Researcher: The target is the Mll8095 protein from Hyphomicrobiales, or possibly one domain of it.

Its sequence is: MEIGTMQGTIAFLCAVSLGSAAQADALSDSRGTWMRDDGNAKVSIAPCGQQLCATNLWIGDTSKGEQVGDMLIMTLRPASQGMLAGKAYDPKRNRTYSMTLTVKKGGLTTRGCIGAGLICKSVRWTPAK

The starting minibinder is: QFFDVNDKEEIEEVLEFLEDVKEELPEFWNYFGSDDDEEEEYKKAKEFLEELEKKFKEKLKKN

What is the site like?

Modeller: It is mostly strands, with hydrophobic target residues Y97, I114, L118 and I119 alongside charged D90, R95 and K121. The binder lays two helices and their connecting loop against it. All structures and binding effects here are computed estimates awaiting experimental confirmation.

Researcher: In the first trial, would binder edits E24→L/F28→N make it bind less well?

Modeller: Yes, far less well, the prediction says, and no reliable pose emerges. Both sit in helix 1, where E24 paired with target R95 and F28 lay against target Y97, I114 and C120. Small, polar asparagine probably cannot replace that ring, though either edit could be responsible.

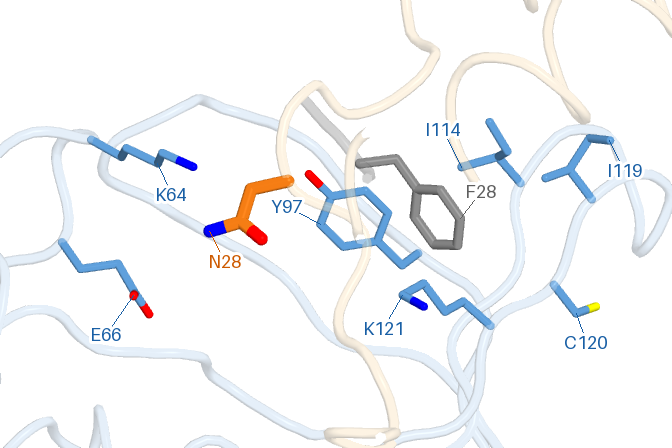
F28→N overlaid on the earlier pose near target Y97 and I114, with the old side chain gray, the new orange and target residues blue. Dashes in these pictures mark polar contacts in a single prediction; the text follows the consensus of the predictions, so the two can differ.

Researcher: Is Y31→S predicted to strengthen or weaken binding?

Modeller: To strengthen it greatly, so it becomes the parent sequence. The helix 1 tyrosine rested on target L72 and D90; serine hydrogen-bonds to target D90 and Y97. Backbone hydrogen bonds also form from binder E27 to target Y97 and binder W29 to target K121, suggesting closer seating, although E24 loses its salt bridge.

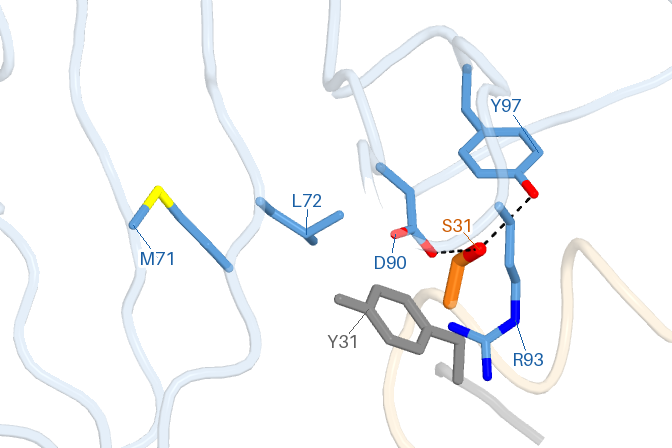
Y31→S beside target L72, D90 and Y97.

Researcher: Does L25→W/D36→Q improve complementarity?

Modeller: No, predicted binding worsens sharply. In helix 1, leucine sat against target I114, which tryptophan only grazes, and binder E27's backbone bond disappears. Loop position 36 makes no lasting target contact either way, so tryptophan's bulk is the likelier cause.

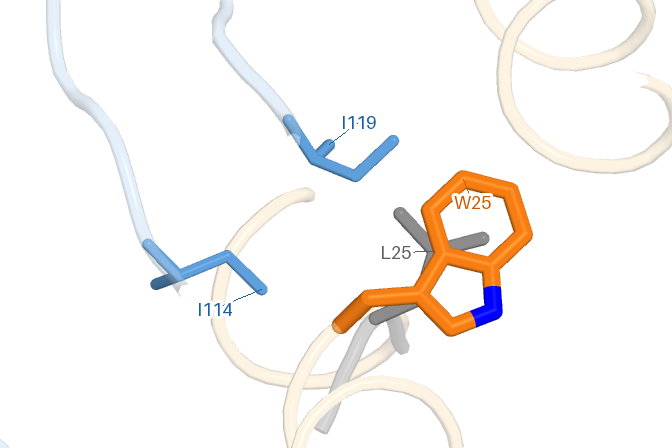
L25→W near target I114 and I119.

Researcher: Would E24→I/S31→I bind less well than the parent sequence?

Modeller: Yes, it is expected to. Position 24 keeps target I114 and adds R95. Isoleucine at 31 reaches target L72 and R93 but lacks serine's hydrogen-bonding hydroxyl, and both recently gained backbone bonds vanish. Those polar losses may outweigh the extra packing.

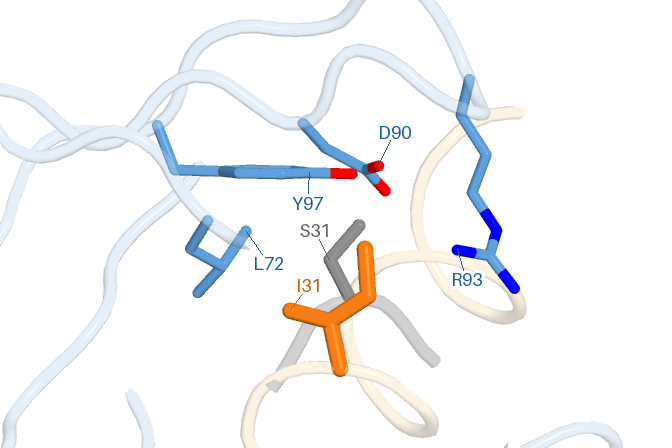
S31→I among target L72, D90, R93 and Y97.

Researcher: Does V21→T/D35→G strengthen or weaken binding?

Modeller: Neither; predicted binding stays about the same. Threonine, shaped like valine, keeps helix 1 against target I114 and adds G115. In the loop, glycine gives up aspartate's contact with target D38.

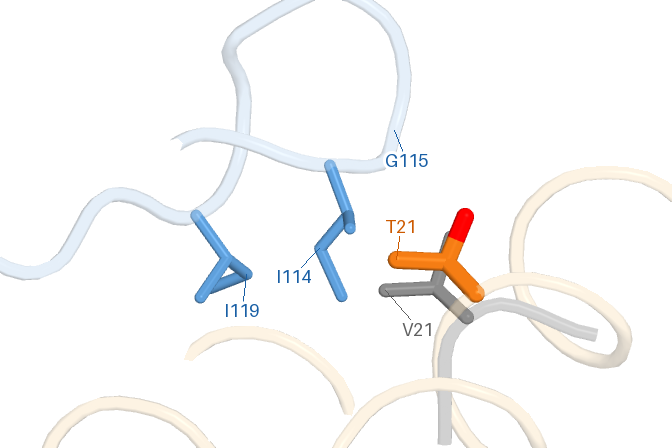
V21→T beside target I114 and G115.

Researcher: Does E27→G improve the fit?

Modeller: No, computed binding is essentially unchanged. Glutamate touched target R95 and formed a salt bridge with target R93, while glycine merely brushes R93 and Y97. That charge pairing seems dispensable.

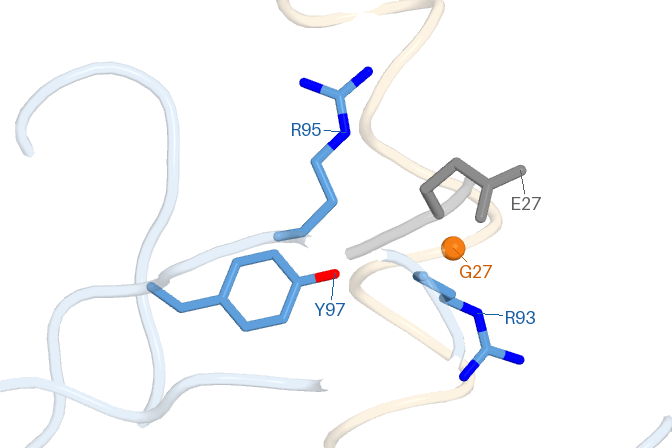
E27→G near target R93, R95 and Y97.

Researcher: Would D36→N/F48→M bind less well?

Modeller: No, about as well in the prediction. Position 36 still stays off the target. In helix 2, methionine covers target L118 and I119 as phenylalanine did, so a flexible hydrophobic chain apparently suffices.

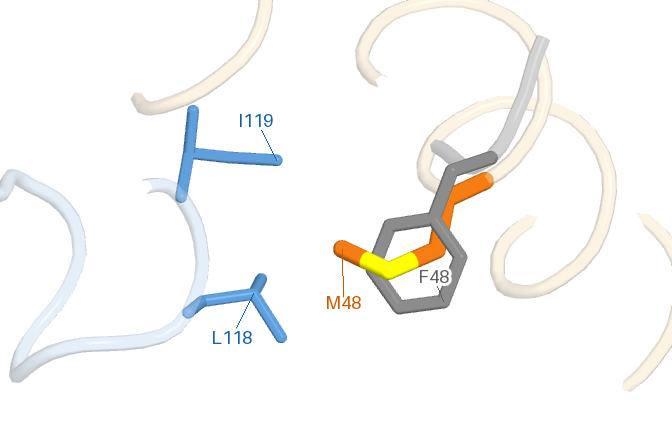
F48→M against target L118 and I119.

Researcher: Is F32→L/D37→K expected to strengthen or weaken binding?

Modeller: Neither, by much. Leucine keeps the loop against target G112 and K121 but loses phenylalanine's reach to Y97 and M99. Binder position 37 has no stable target contact with either charge.

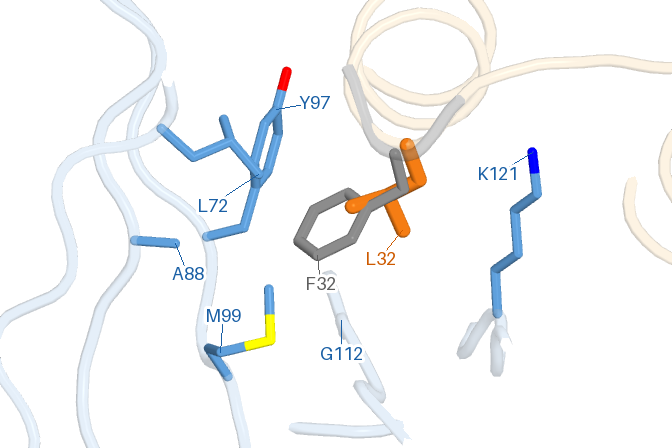
F32→L near target Y97, M99, G112 and K121.

Researcher: Does S34→D/E38→A improve complementarity?

Modeller: No, predicted binding holds level. Alanine removes helix 2's salt bridge to target K121. Aspartate, replacing a loosely touching loop serine, supplies one instead, plus a backbone hydrogen bond to target R36. The changes may cancel.

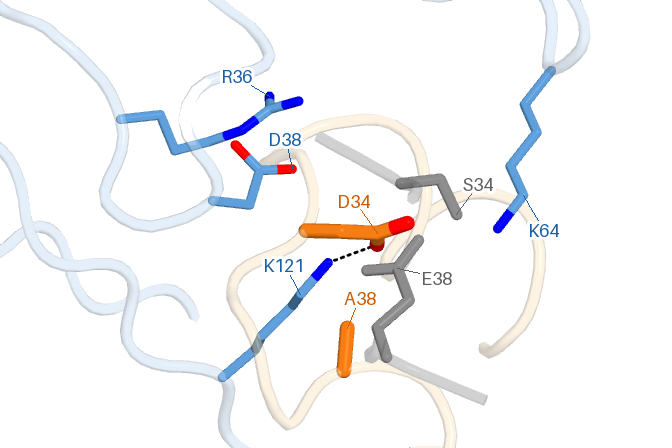
S34→D/E38→A around target R36 and K121.

Researcher: Would N30→D/S34→G bind less well?

Modeller: No, it is predicted to bind better, and becomes the parent sequence. Position 30, in helix 1, still skims target R93, and 34 stays loosely near target R36 and K121. Binder E27 switches its salt bridge from target R93 to R95. These contacts do not explain the gain.

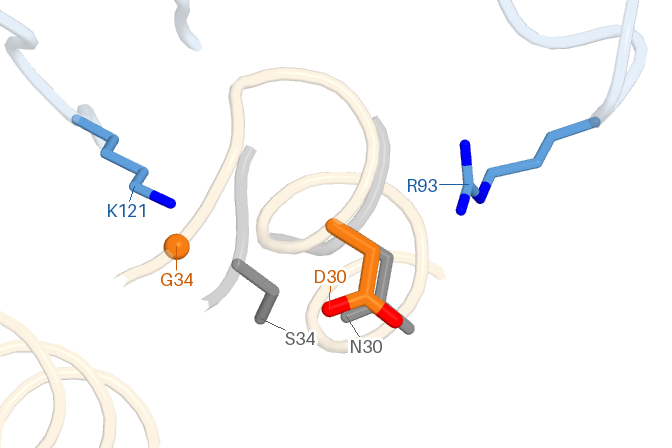
N30→D/S34→G with target R93 and K121.

Researcher: Does E27→D/Y42→F strengthen or weaken binding?

Modeller: Neither, according to the model. The shorter acid keeps the salt bridge to target R95, touches R93 and makes a backbone bond to Y97. Position 42, in helix 2, engages the target with neither ring.

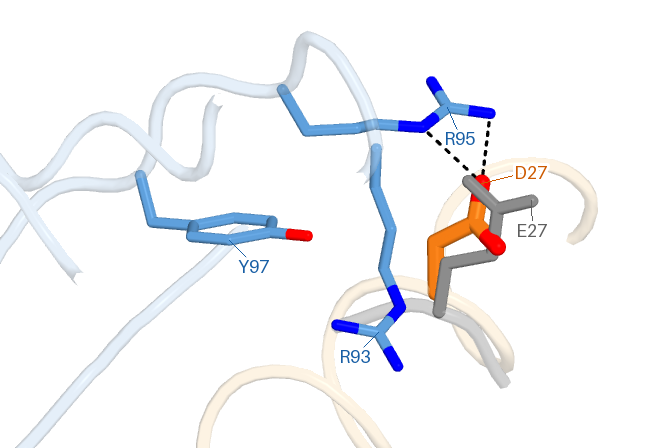
E27→D beside target R93, R95 and Y97.

Researcher: Does G34→Y/L49→W improve the fit?

Modeller: No, computed binding is much worse. Tyrosine trades glycine's light loop contacts for target K64, while tryptophan in helix 2 meets target L118 and I119 as leucine did. Either large ring might strain the fit, but the contacts leave the cause unclear.

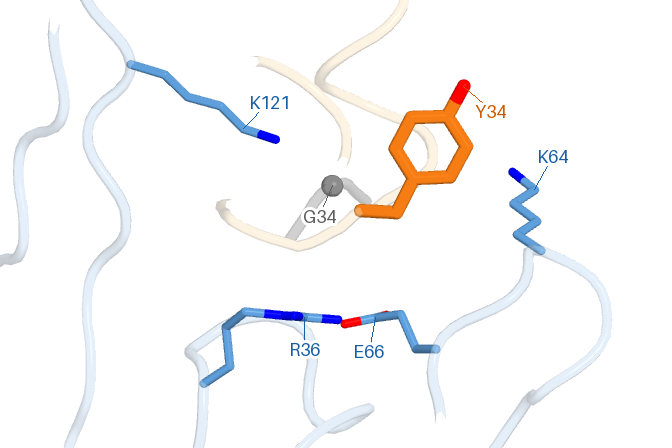
G34→Y near target R36, K64 and K121.

Researcher: Would L25→P/D35→E bind less well?

Modeller: Yes, far less well in the prediction, with no dependable pose. Proline replaces the leucine on target I114 and probably disrupts helix 1. Glutamate retains a negative charge that sat close to acidic target D37 and D38.

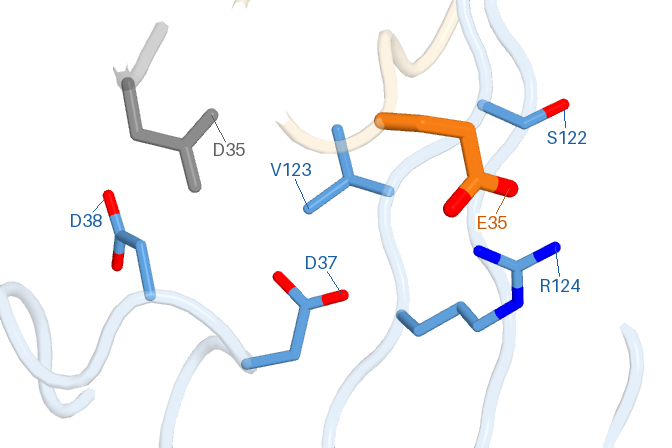
D35→E overlaid on the earlier pose near target D37 and D38.

Researcher: Is F17→S/S31→Y predicted to strengthen or weaken binding?

Modeller: To weaken it greatly. Serine at 17 loses helix 1's contact with target G115. Tyrosine at 31 rests on target L72, forfeiting the hydrogen bonds to D90 and Y97. That reverses an earlier large gain, so F17's own contribution remains uncertain.

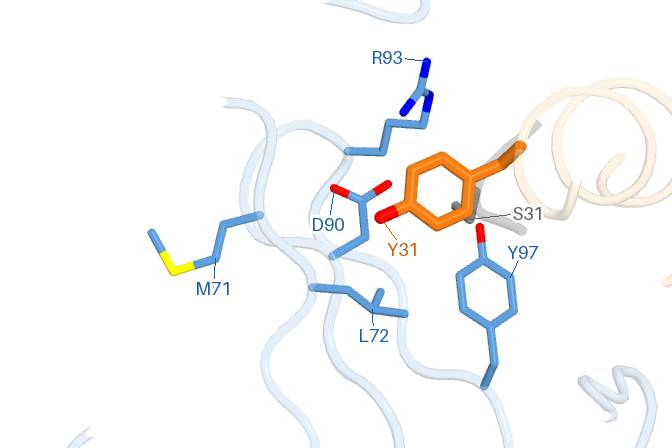
S31→Y near target L72, D90 and Y97.

Researcher: Does D30→H/E38→R improve complementarity?

Modeller: No, modelled binding hardly moves. Histidine, like aspartate, skims target R93. Arginine exchanges the salt bridge to target K121 for one to target D37, and hydrogen-bonds to target S122's backbone. Either charge finds a partner here.

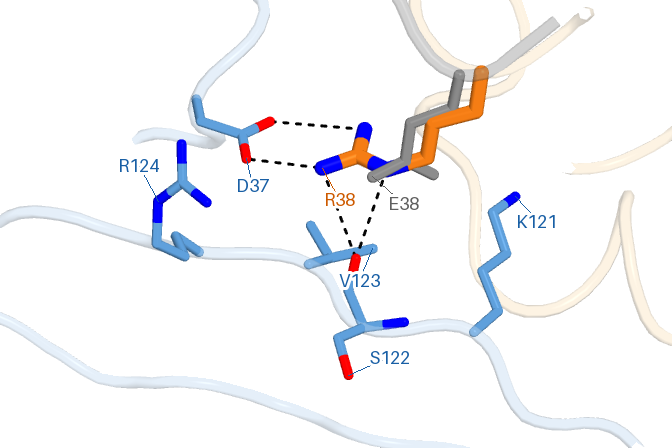
E38→R among target D37, K121 and S122.

Researcher: Would G33→R/D35→I bind less well?

Modeller: No, predicted binding improves, making this the parent sequence. Arginine lies against target K64 and E66, and its backbone bonds to target R36 where glycine's bonded to K121; binder F32 now takes that role. Isoleucine leans on target K121 and removes an acid near target D37 and D38. Added packing and reduced repulsion could both help, though neither edit is isolated.

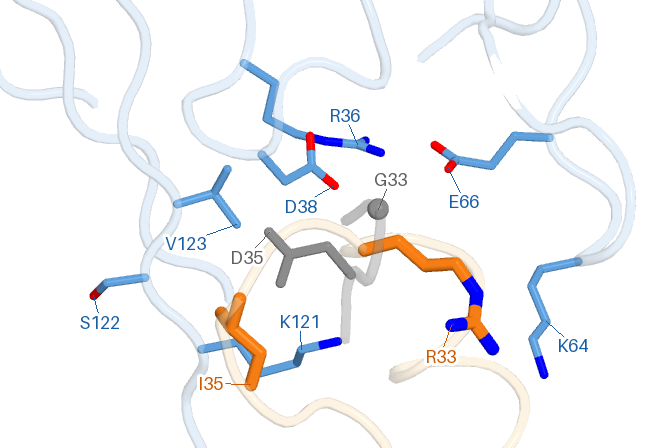
G33→R/D35→I with target R36, D38, K64, E66 and K121.

Researcher: Does E24→D/F28→I strengthen or weaken binding?

Modeller: It is predicted to weaken it greatly. Aspartate gains a salt bridge to target R95 but leaves Y97 and I114. Isoleucine keeps target Y97 and I114, yet loses G112, C113, I119, C120 and K121. Hydrophobicity alone probably cannot replace the broad ring, though position 24 may share the blame.

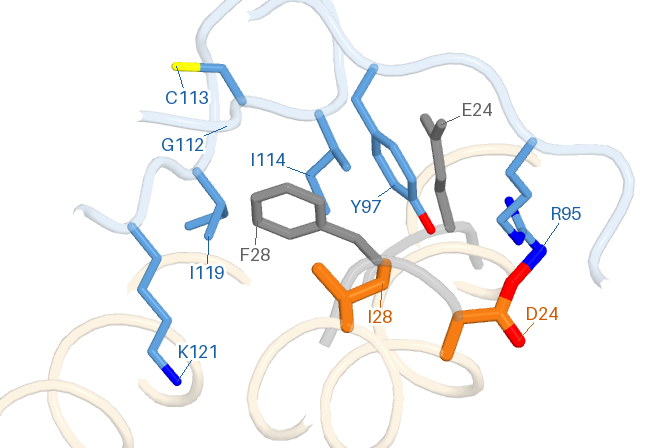
E24→D/F28→I near target R95, Y97, I114 and K121.

Researcher: Which design is best overall?

Modeller: The one carrying Y31→S, N30→D/S34→G and G33→R/D35→I. Its predicted binding far exceeds the starting design's, with a confidently modelled interface.

Its sequence is: QFFDVNDKEEIEEVLEFLEDVKEELPEFWDSFRGIDDEEEEYKKAKEFLEELEKKFKEKLKKN

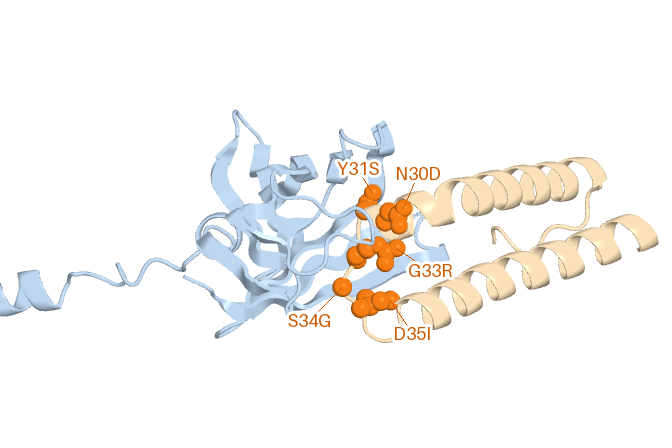
The final complex, with the target pale blue, the binder pale orange and side chains changed from the start as orange spheres.

Researcher: What does this target want from a binder?

Modeller: The predictions favor a small hydrogen-bonding side chain at binder position 31, facing target D90 and Y97, the only gain traced to a single edit. They favor keeping F28 across the strands, with E24 and L25 nearby, although those changed only in pairs. Helix 2 offers hydrophobic side chains at 45, 48, 49 and 52 to target L118 and I119. In the loop, the favored combination is R33, G34 and uncharged I35, with F32 against target K121. Positions 27 and 38 appear tolerant.

Avoid bulk at 31, and treat smaller residues at 28, proline or tryptophan at 25, and large rings at 34 and 49 together as risks, since each accompanies a large predicted loss.